Side-chain replacements in a nanobody against a DNA-binding protein

Target, a DNA-binding protein or one domain of it: MNIKATNSTAVSKVTTDIKIKYRMSTRGTETVKDVTAEISNDETVVGFFNISKNGVTGFSLHEDHGLTPEEVKQVFQTAIDDCSEVLK

Starting nanobody, numbered sequentially along the chain: EVQLVESGGGLVQPGGSLTLSCAASGFTFPILLMAWYRQAPGKKRELVAYIWIQGPTNYMKSVKGRFTISRDNAKNSVYLQMNSLRAEDTAVYYCAALEKGVTSLYWGQGTLVTVSS

Modelled complex:
């Protein structure tokens, strides 16, 4: 029997130009344990996000990301909310 | 402390090829993503390509089809095969890594690629 990793993707639109593309992997019938994501602004990747089921979280933006402080808050909040549903 | 060591830079003619290598050491948690950035003199550093530990890759538009990123998870190493090189590819190339749970990228010291006749 081969253990197969299953990869899933999803996209959240924070604004017209700002999107979060999530990636989730599971082995066999296991629940999602980790989510990783790319954050884009006008089709350019400007940062990364990751979160594990145990709460270990990373969030980084490139120096020239082009987001306003409110947009940064929206991205982080959206990512946390989305991943909270997936990582229950 | 995480350290990234790049190698493989050099002088090459237009249309030529180079392979860049980067080895990571000193990490405590998995390196989720490894990436190549580049910076030409007087320009902003730009993301060239990245590869997730699970395999998915992405490329900037100007290098898509010419550059190939790969990684060897057993060696914690990332590679950039650069083909059909152009003058505009001249830059210092930096390896970067995202360790699980960390809020910033780790950076190498860079390796120079010069494309000139």
């Amino acid at each position: 029997m081969n253990i197969k990793a299953t990869n899933s993707t999803a996209v959240s639109k924070v604004t017209t130009d700002i999107k979060i593309k999530y990636r989730m992997s599971t082995r066999g019938t296991e629940t999602v344990k980790d989510v990783t994501a790319e954050i884009s602004n006008d089709e350019t990747v400007v940062g990364f996000f990751n979160i594990s089921k145990n709460g270990v979280t990373g969030f980084s933006l490139h120096e020239d990301h082009g987001l306003t402080p409110e947009e940064v808050k929206q991205v982080f909040q959206t990512a946390i909310d989305d991943c909270s549903e997936v990582l229950k | 402390e995480v350290q990234l060591v790049e190698s493989g830079g050099g002088l090459v003619q237009p249309g030529g090829s180079l392979t860049l290598s980067c080895a990571a050491s000193g990490f405590t948690f998995p390196i989720l993503l490894m990436a190549w950035y580049r910076q030409a003199p007087g320009k902003k550093r730009e993301l060239v390509a990245y590869i997730w530990i699970q395999g998915p890759t992405n490329y900037m538009k100007s290098v898509k089809g010419r550059f190939t990123i790969s990684r060897d998870n057993a060696k914690n190493s990332v590679y950039l095969q650069m083909n059909s090189l152009r003058a505009e590819d001249t830059a210092v190339y930096y390896c970067a890594a995202l360790e699980k749970g960390v809020t910033s990228l780790y950076w190498g010291q860079g390796t120079l690629v010069t494309v000139s006749s």

Nothing was measured in the lab: the structures came from a prediction model, and each effect was judged by how that model rated the interface.

Round 1. Trp52Leu, in the binder's CDR2, was predicted to weaken binding relative to the starting design, which remained the incumbent. The tryptophan had rested against target Thr36, Glu38 and Phe48 and formed a hydrogen bond with Glu38. The leucine variant could not be placed reliably on the target, so its contacts were unknown. Leucine has neither the broad face of the indole ring nor its hydrogen-bond donor, and either loss may have mattered.

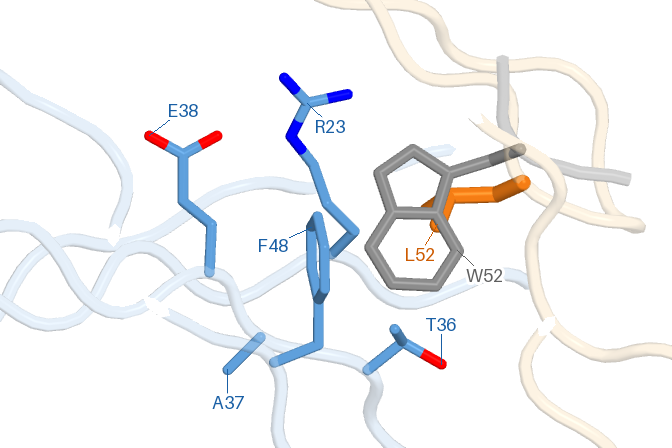
Trp52Leu is shown with the old side chain in gray, the new one in orange, and target Arg23, Thr36, Ala37, Glu38 and Phe48 in blue. Each close-up shows one of several predicted models, with close polar atoms joined by dashes; the description keeps to bonds found in a majority of the models.

Round 2. Trp52Met, at the same CDR2 position, ranked lower than the incumbent and was dropped. No dependable binding geometry emerged. Methionine is longer and more flexible than leucine, but it likewise cannot donate a side-chain hydrogen bond to target Glu38. Together, the two replacements suggested that hydrophobicity alone was insufficient here.

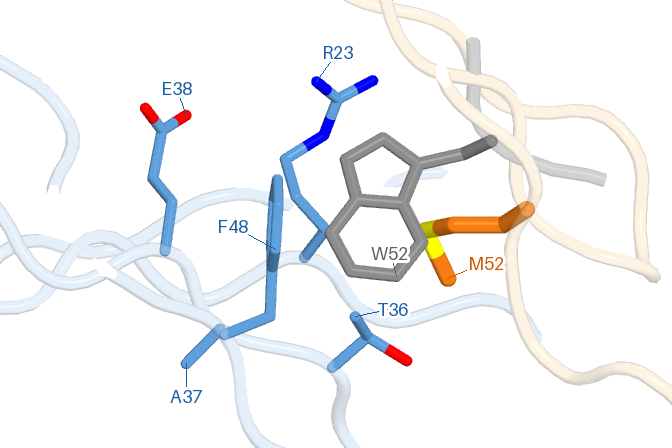
Trp52Met is shown with target Arg23, Thr36, Ala37, Glu38 and Phe48.

Round 3. With Leu33Ile in CDR1, predicted affinity decreased, and the leucine was kept. It had lain against target Phe48, whereas the variant's placement was uncertain. These isomers are similar in size and hydrophobicity, which pointed to shape as the cause. Isoleucine branches next to the backbone and may have fitted the aromatic ring less well.

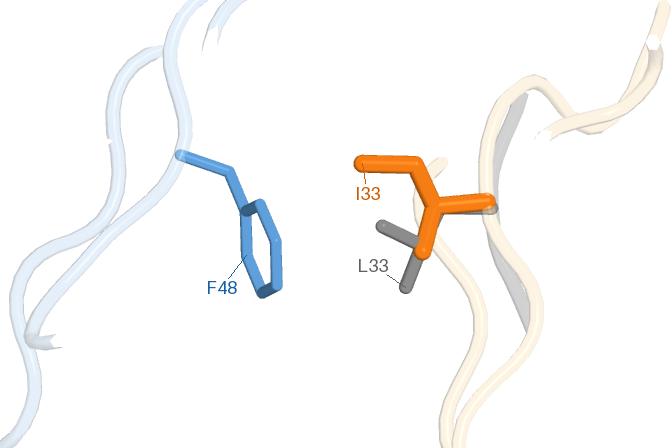
Leu33Ile appears beside target Phe48.

Round 4. Tyr50Lys/Pro56Tyr, both in CDR2, was expected to reduce affinity, and neither replacement was retained. Binder Tyr50 had hydrogen-bonded to target Glu38 and packed against Glu38 and Phe48, while binder Pro56 had touched target Arg23. The model gave no trustworthy arrangement for the variant. Because both positions changed at once, this round alone could not assign the loss to either.

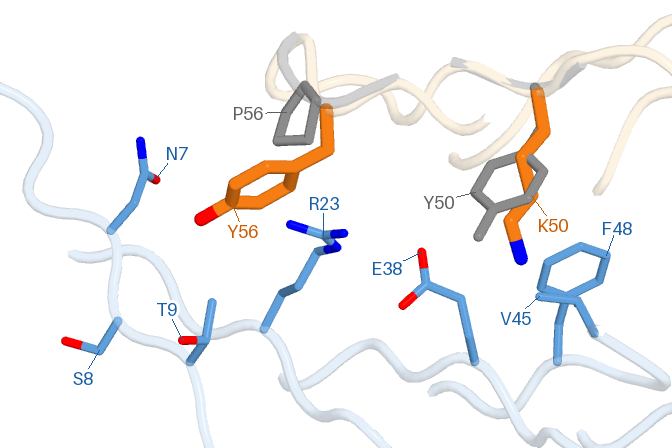
Tyr50Lys/Pro56Tyr is laid onto the incumbent's pose, with target Asn7, Ser8, Thr9, Arg23, Glu38, Val45 and Phe48.

Round 5. Leu32Phe, in CDR1, ranked lower and left the incumbent in place. The leucine had packed against target Asn50, and the phenylalanine's contacts could not be established. A larger, rigid ring may have been hard to accommodate beside that strand, although no clash was demonstrated.

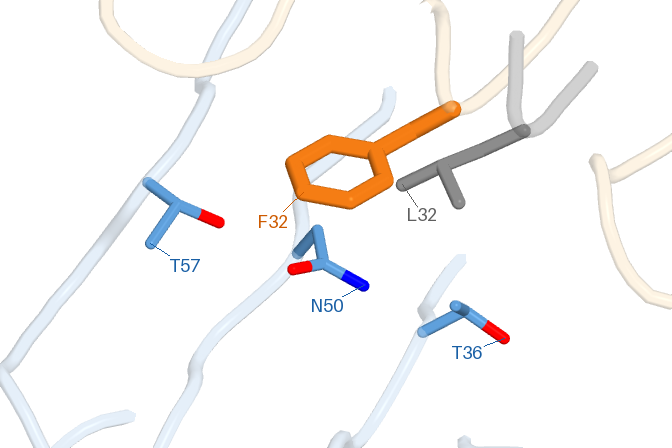
Leu32Phe is drawn with target Thr36, Asn50 and Thr57.

Round 6. Tyr50Lys, this time alone in CDR2, was predicted to weaken binding and was not kept. Lysine might seem a natural partner for the acidic target Glu38, but no reliable complex emerged to support a salt bridge. Tyrosine had offered both a hydroxyl for Glu38 and a ring for target Phe48, a combination that a flexible, charged chain probably could not match. This replacement could therefore have accounted for round 4, leaving the effect of Pro56Tyr unresolved.

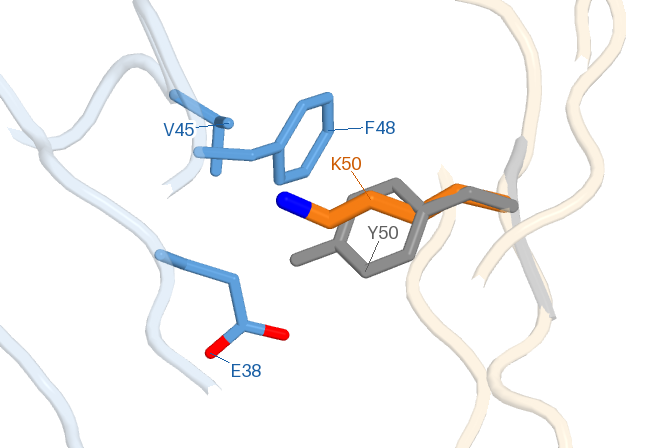
Tyr50Lys is superimposed on the incumbent's pose, with target Glu38, Val45 and Phe48.

Round 7. Leu98Asn, in CDR3, decreased predicted affinity, so the starting design still stood. The leucine had only grazed target Phe48, Asn50 and Ser60, and the variant had no well-defined position on the target. Such light contacts did not readily explain the loss. Leucine may have supported the loop or covered nonpolar surface in a way that a polar amide could not.

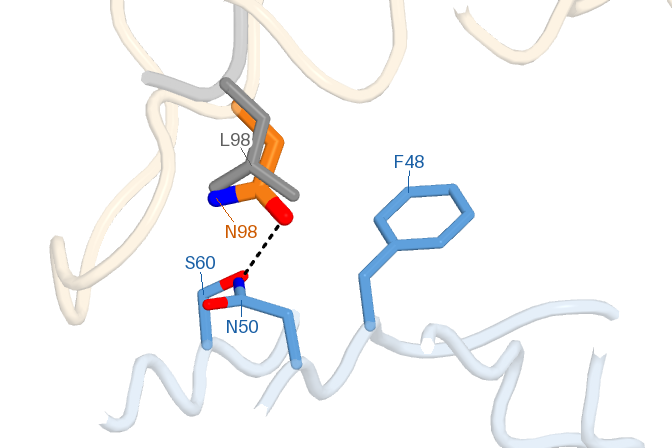
Leu98Asn is shown with target Phe48, Asn50 and Ser60.

Round 8. Asn58Gly/Val102Ala, in CDR2 and CDR3 respectively, was expected to enhance affinity, and this variant became the incumbent. Binder position 58 had no persistent contact with the target before or after. Binder Val102 had only brushed target Gly58 and Phe59, whereas Ala102 formed a backbone-to-backbone hydrogen bond with Phe59. Binder Leu105 also gained packing against target Ser60. The pair may have let CDR3 settle along this target strand, but neither replacement was tested alone, so the credit belonged to them jointly.

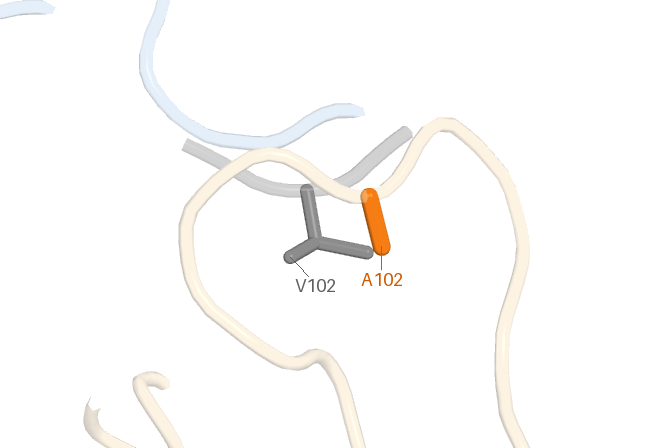
Val102Ala is shown with no target residue close enough to be drawn.

Round 9. Leu33Ile, repeated in CDR1 of the new incumbent, ranked far lower and was discarded. Leucine had again been in contact with target Phe48, and the isoleucine variant again could not be positioned with confidence. Seeing a loss in two backgrounds strengthened the inference that this contact depended on side-chain shape.

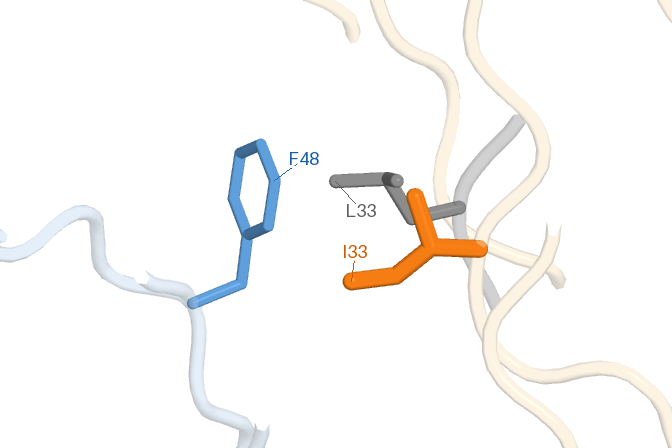
Leu33Ile is drawn next to target Phe48.

Round 10. Thr103Met, in CDR3, left predicted affinity about the same, and the threonine stayed. It had made only glancing contact with target Phe59 and Ser60, while methionine packed against Phe59. A thioether is generally a suitable neighbor for an aromatic ring, but here the added contact brought no evident advantage.

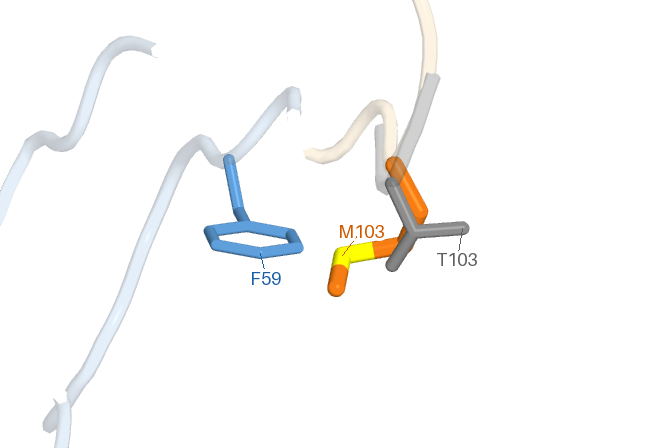
Thr103Met appears with target Phe59.

Round 11. Gly101Leu, also in CDR3, ranked about level with the incumbent and was not adopted. Both residues formed a main-chain hydrogen bond with the backbone of target Thr57, and leucine added packing against that threonine. Since the bond needed no side-chain atoms, its survival plausibly explained why a much larger residue was tolerated.

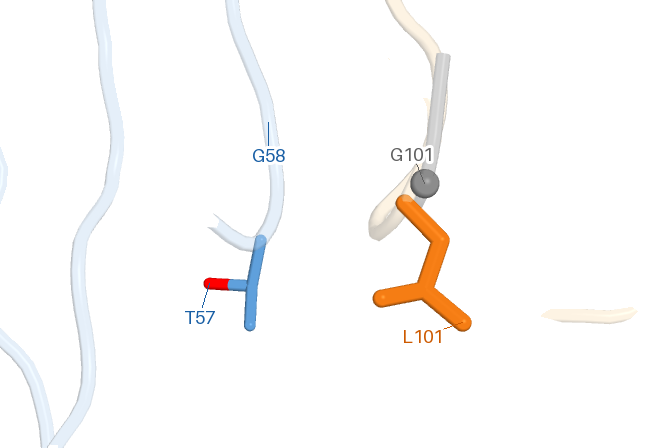
Gly101Leu is shown with target Thr57 and Gly58.

Round 12. Leu33Ile/Ala102Val, spanning CDR1 and CDR3, was predicted to weaken binding greatly, and the incumbent held. Binder Leu33 had met target Phe48, and binder Ala102 had bonded to the backbone of target Phe59. The variant's geometry was too uncertain to show what became of either contact. Leu33Ile alone had caused a large drop in round 9, so this result said little about restoring the valine.

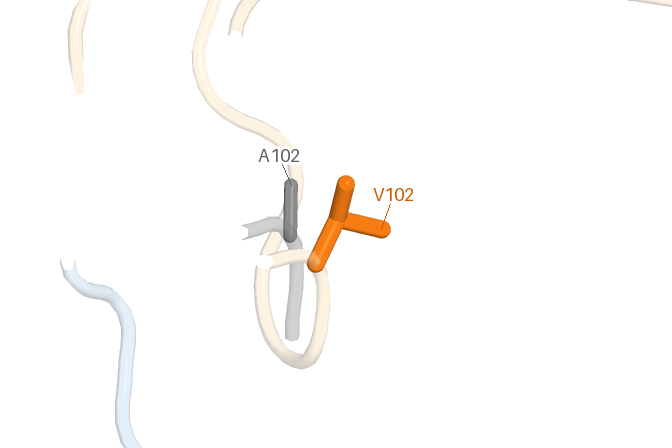
Ala102Val is pictured with no target residue near enough to include.

Round 13. With Ala102Tyr in CDR3, predicted affinity was essentially unchanged, and alanine was retained. Its backbone hydrogen bond to target Phe59 gave way to faint contacts between the tyrosine and target Gly58 and Phe59. The contacts did not explain why this cost nothing. The result cautioned against reading round 8 as proof that position 102 required a small residue or that particular bond.

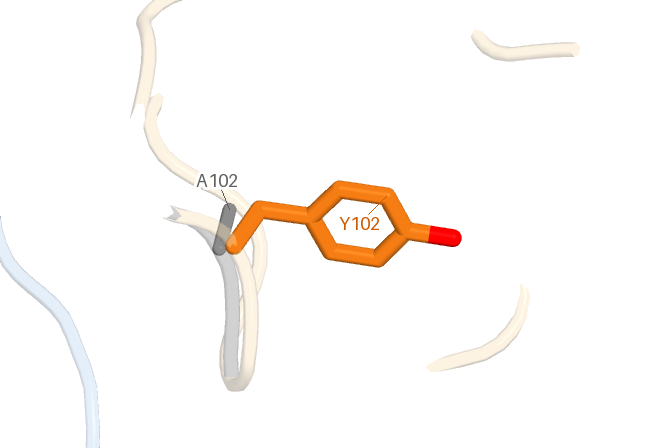
Ala102Tyr is shown with no target residue within drawing distance.

Round 14. Leu33Asp/Gly101Ala, in CDR1 and CDR3, was expected to reduce affinity sharply and was rejected. The incumbent's Leu33 had packed against target Phe48 and its Gly101 had bonded to the backbone of target Thr57, but the variant yielded no credible complex. Aspartate was the likelier cause, since a carboxylate suits a nonpolar surface poorly and position 101 had already tolerated leucine. Neither replacement was isolated, however.

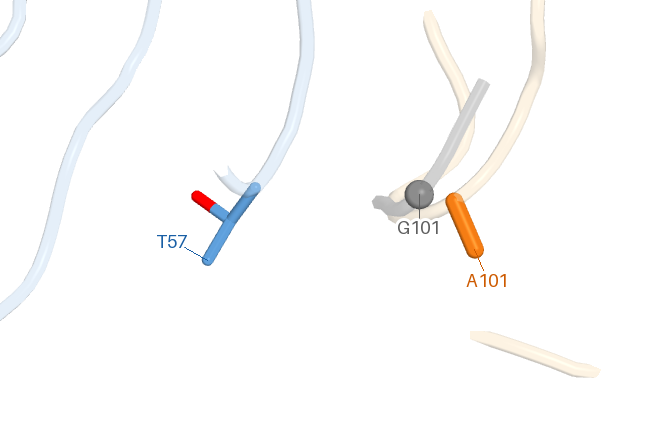
Gly101Ala is laid onto the incumbent's pose beside target Thr57.

Round 15. Thr57Leu, in the binder's CDR2, increased predicted affinity and was carried forward in the new incumbent. The old and new residues both made a backbone hydrogen bond to target Arg23, so the local contacts did not account for the gain. Elsewhere, binder Leu32 came to rest against the target's own Thr57. This hinted at an indirect effect, perhaps a small shift in how the nanobody sat.

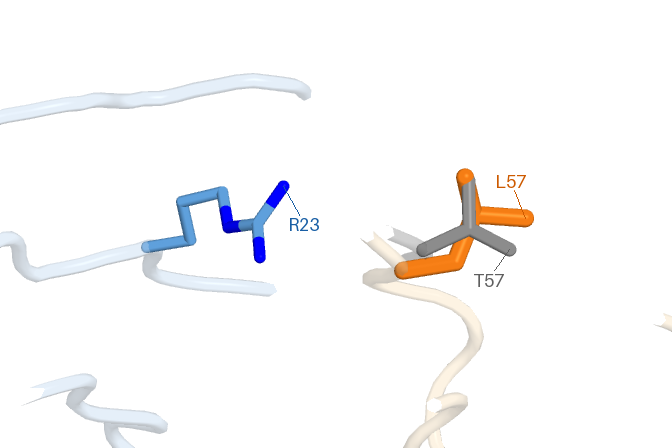
The binder's Thr57Leu is shown with target Arg23.

Round 16. Pro56Phe, next door in CDR2, was predicted to strengthen binding greatly and was adopted. Proline had contacted only target Arg23, whereas phenylalanine packed against Asn7, Arg23, Met24 and Thr36, all in target strands. Its projecting ring probably covered surface that the compact proline could not reach, including the nonpolar parts of polar side chains. The contact between binder Leu32 and target Thr57 disappeared, so it was evidently not required for a high ranking.

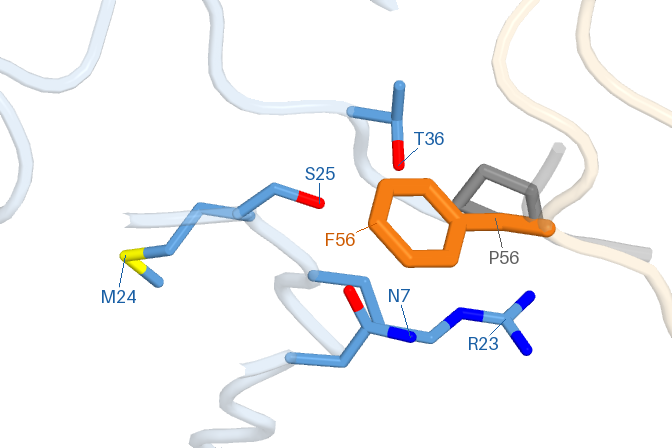
Pro56Phe is shown with target Asn7, Arg23, Met24, Ser25 and Thr36.

The best design overall carried Pro56Phe/Thr57Leu/Asn58Gly/Val102Ala. It ranked far higher than the start, although its interface was predicted with only moderate confidence.

Its sequence was: EVQLVESGGGLVQPGGSLTLSCAASGFTFPILLMAWYRQAPGKKRELVAYIWIQGFLGYMKSVKGRFTISRDNAKNSVYLQMNSLRAEDTAVYYCAALEKGATSLYWGQGTLVTVSS

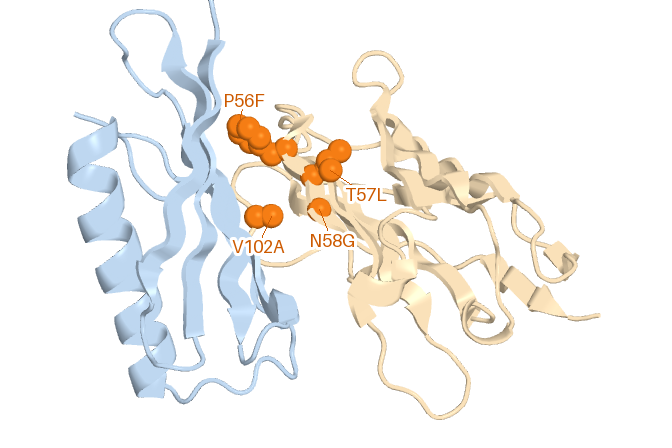
The whole final complex is shown with the target in pale blue, the binder in pale orange, and the side chains that differ from the start as orange spheres.

The predictions favored a binder that covered the target's strands with aromatic and aliphatic side chains. Binder Leu33, Tyr50 and Trp52 converged on target Phe48, and both aromatics also hydrogen-bonded to target Glu38, suggesting a preference for rings bearing a donor at positions 50 and 52. Phenylalanine at binder position 56 extended the covered surface around target Arg23 and gave the clearest single gain. Leucine was preferred over the alternatives tried at binder positions 32, 33, 57 and 98, and binder Gly58 and Ala102 were favored as a pair.

In the best design's model, CDR3 ran along a target strand, with backbone hydrogen bonds from binder Gly101 to target Thr57 and from binder Ala102 and Ser104 to target Phe59. Larger side chains at binder positions 101 to 103 were tolerated but unrewarded. In the framework, Tyr37 met target His62 and Leu47 met target Val45 and Phe48, though neither was varied. The changes to avoid, by these predictions, were beta-branching and probably negative charge at binder position 33, lysine at 50, nonaromatic substitutes at 52, a bulky ring at 32 and a polar amide at 98.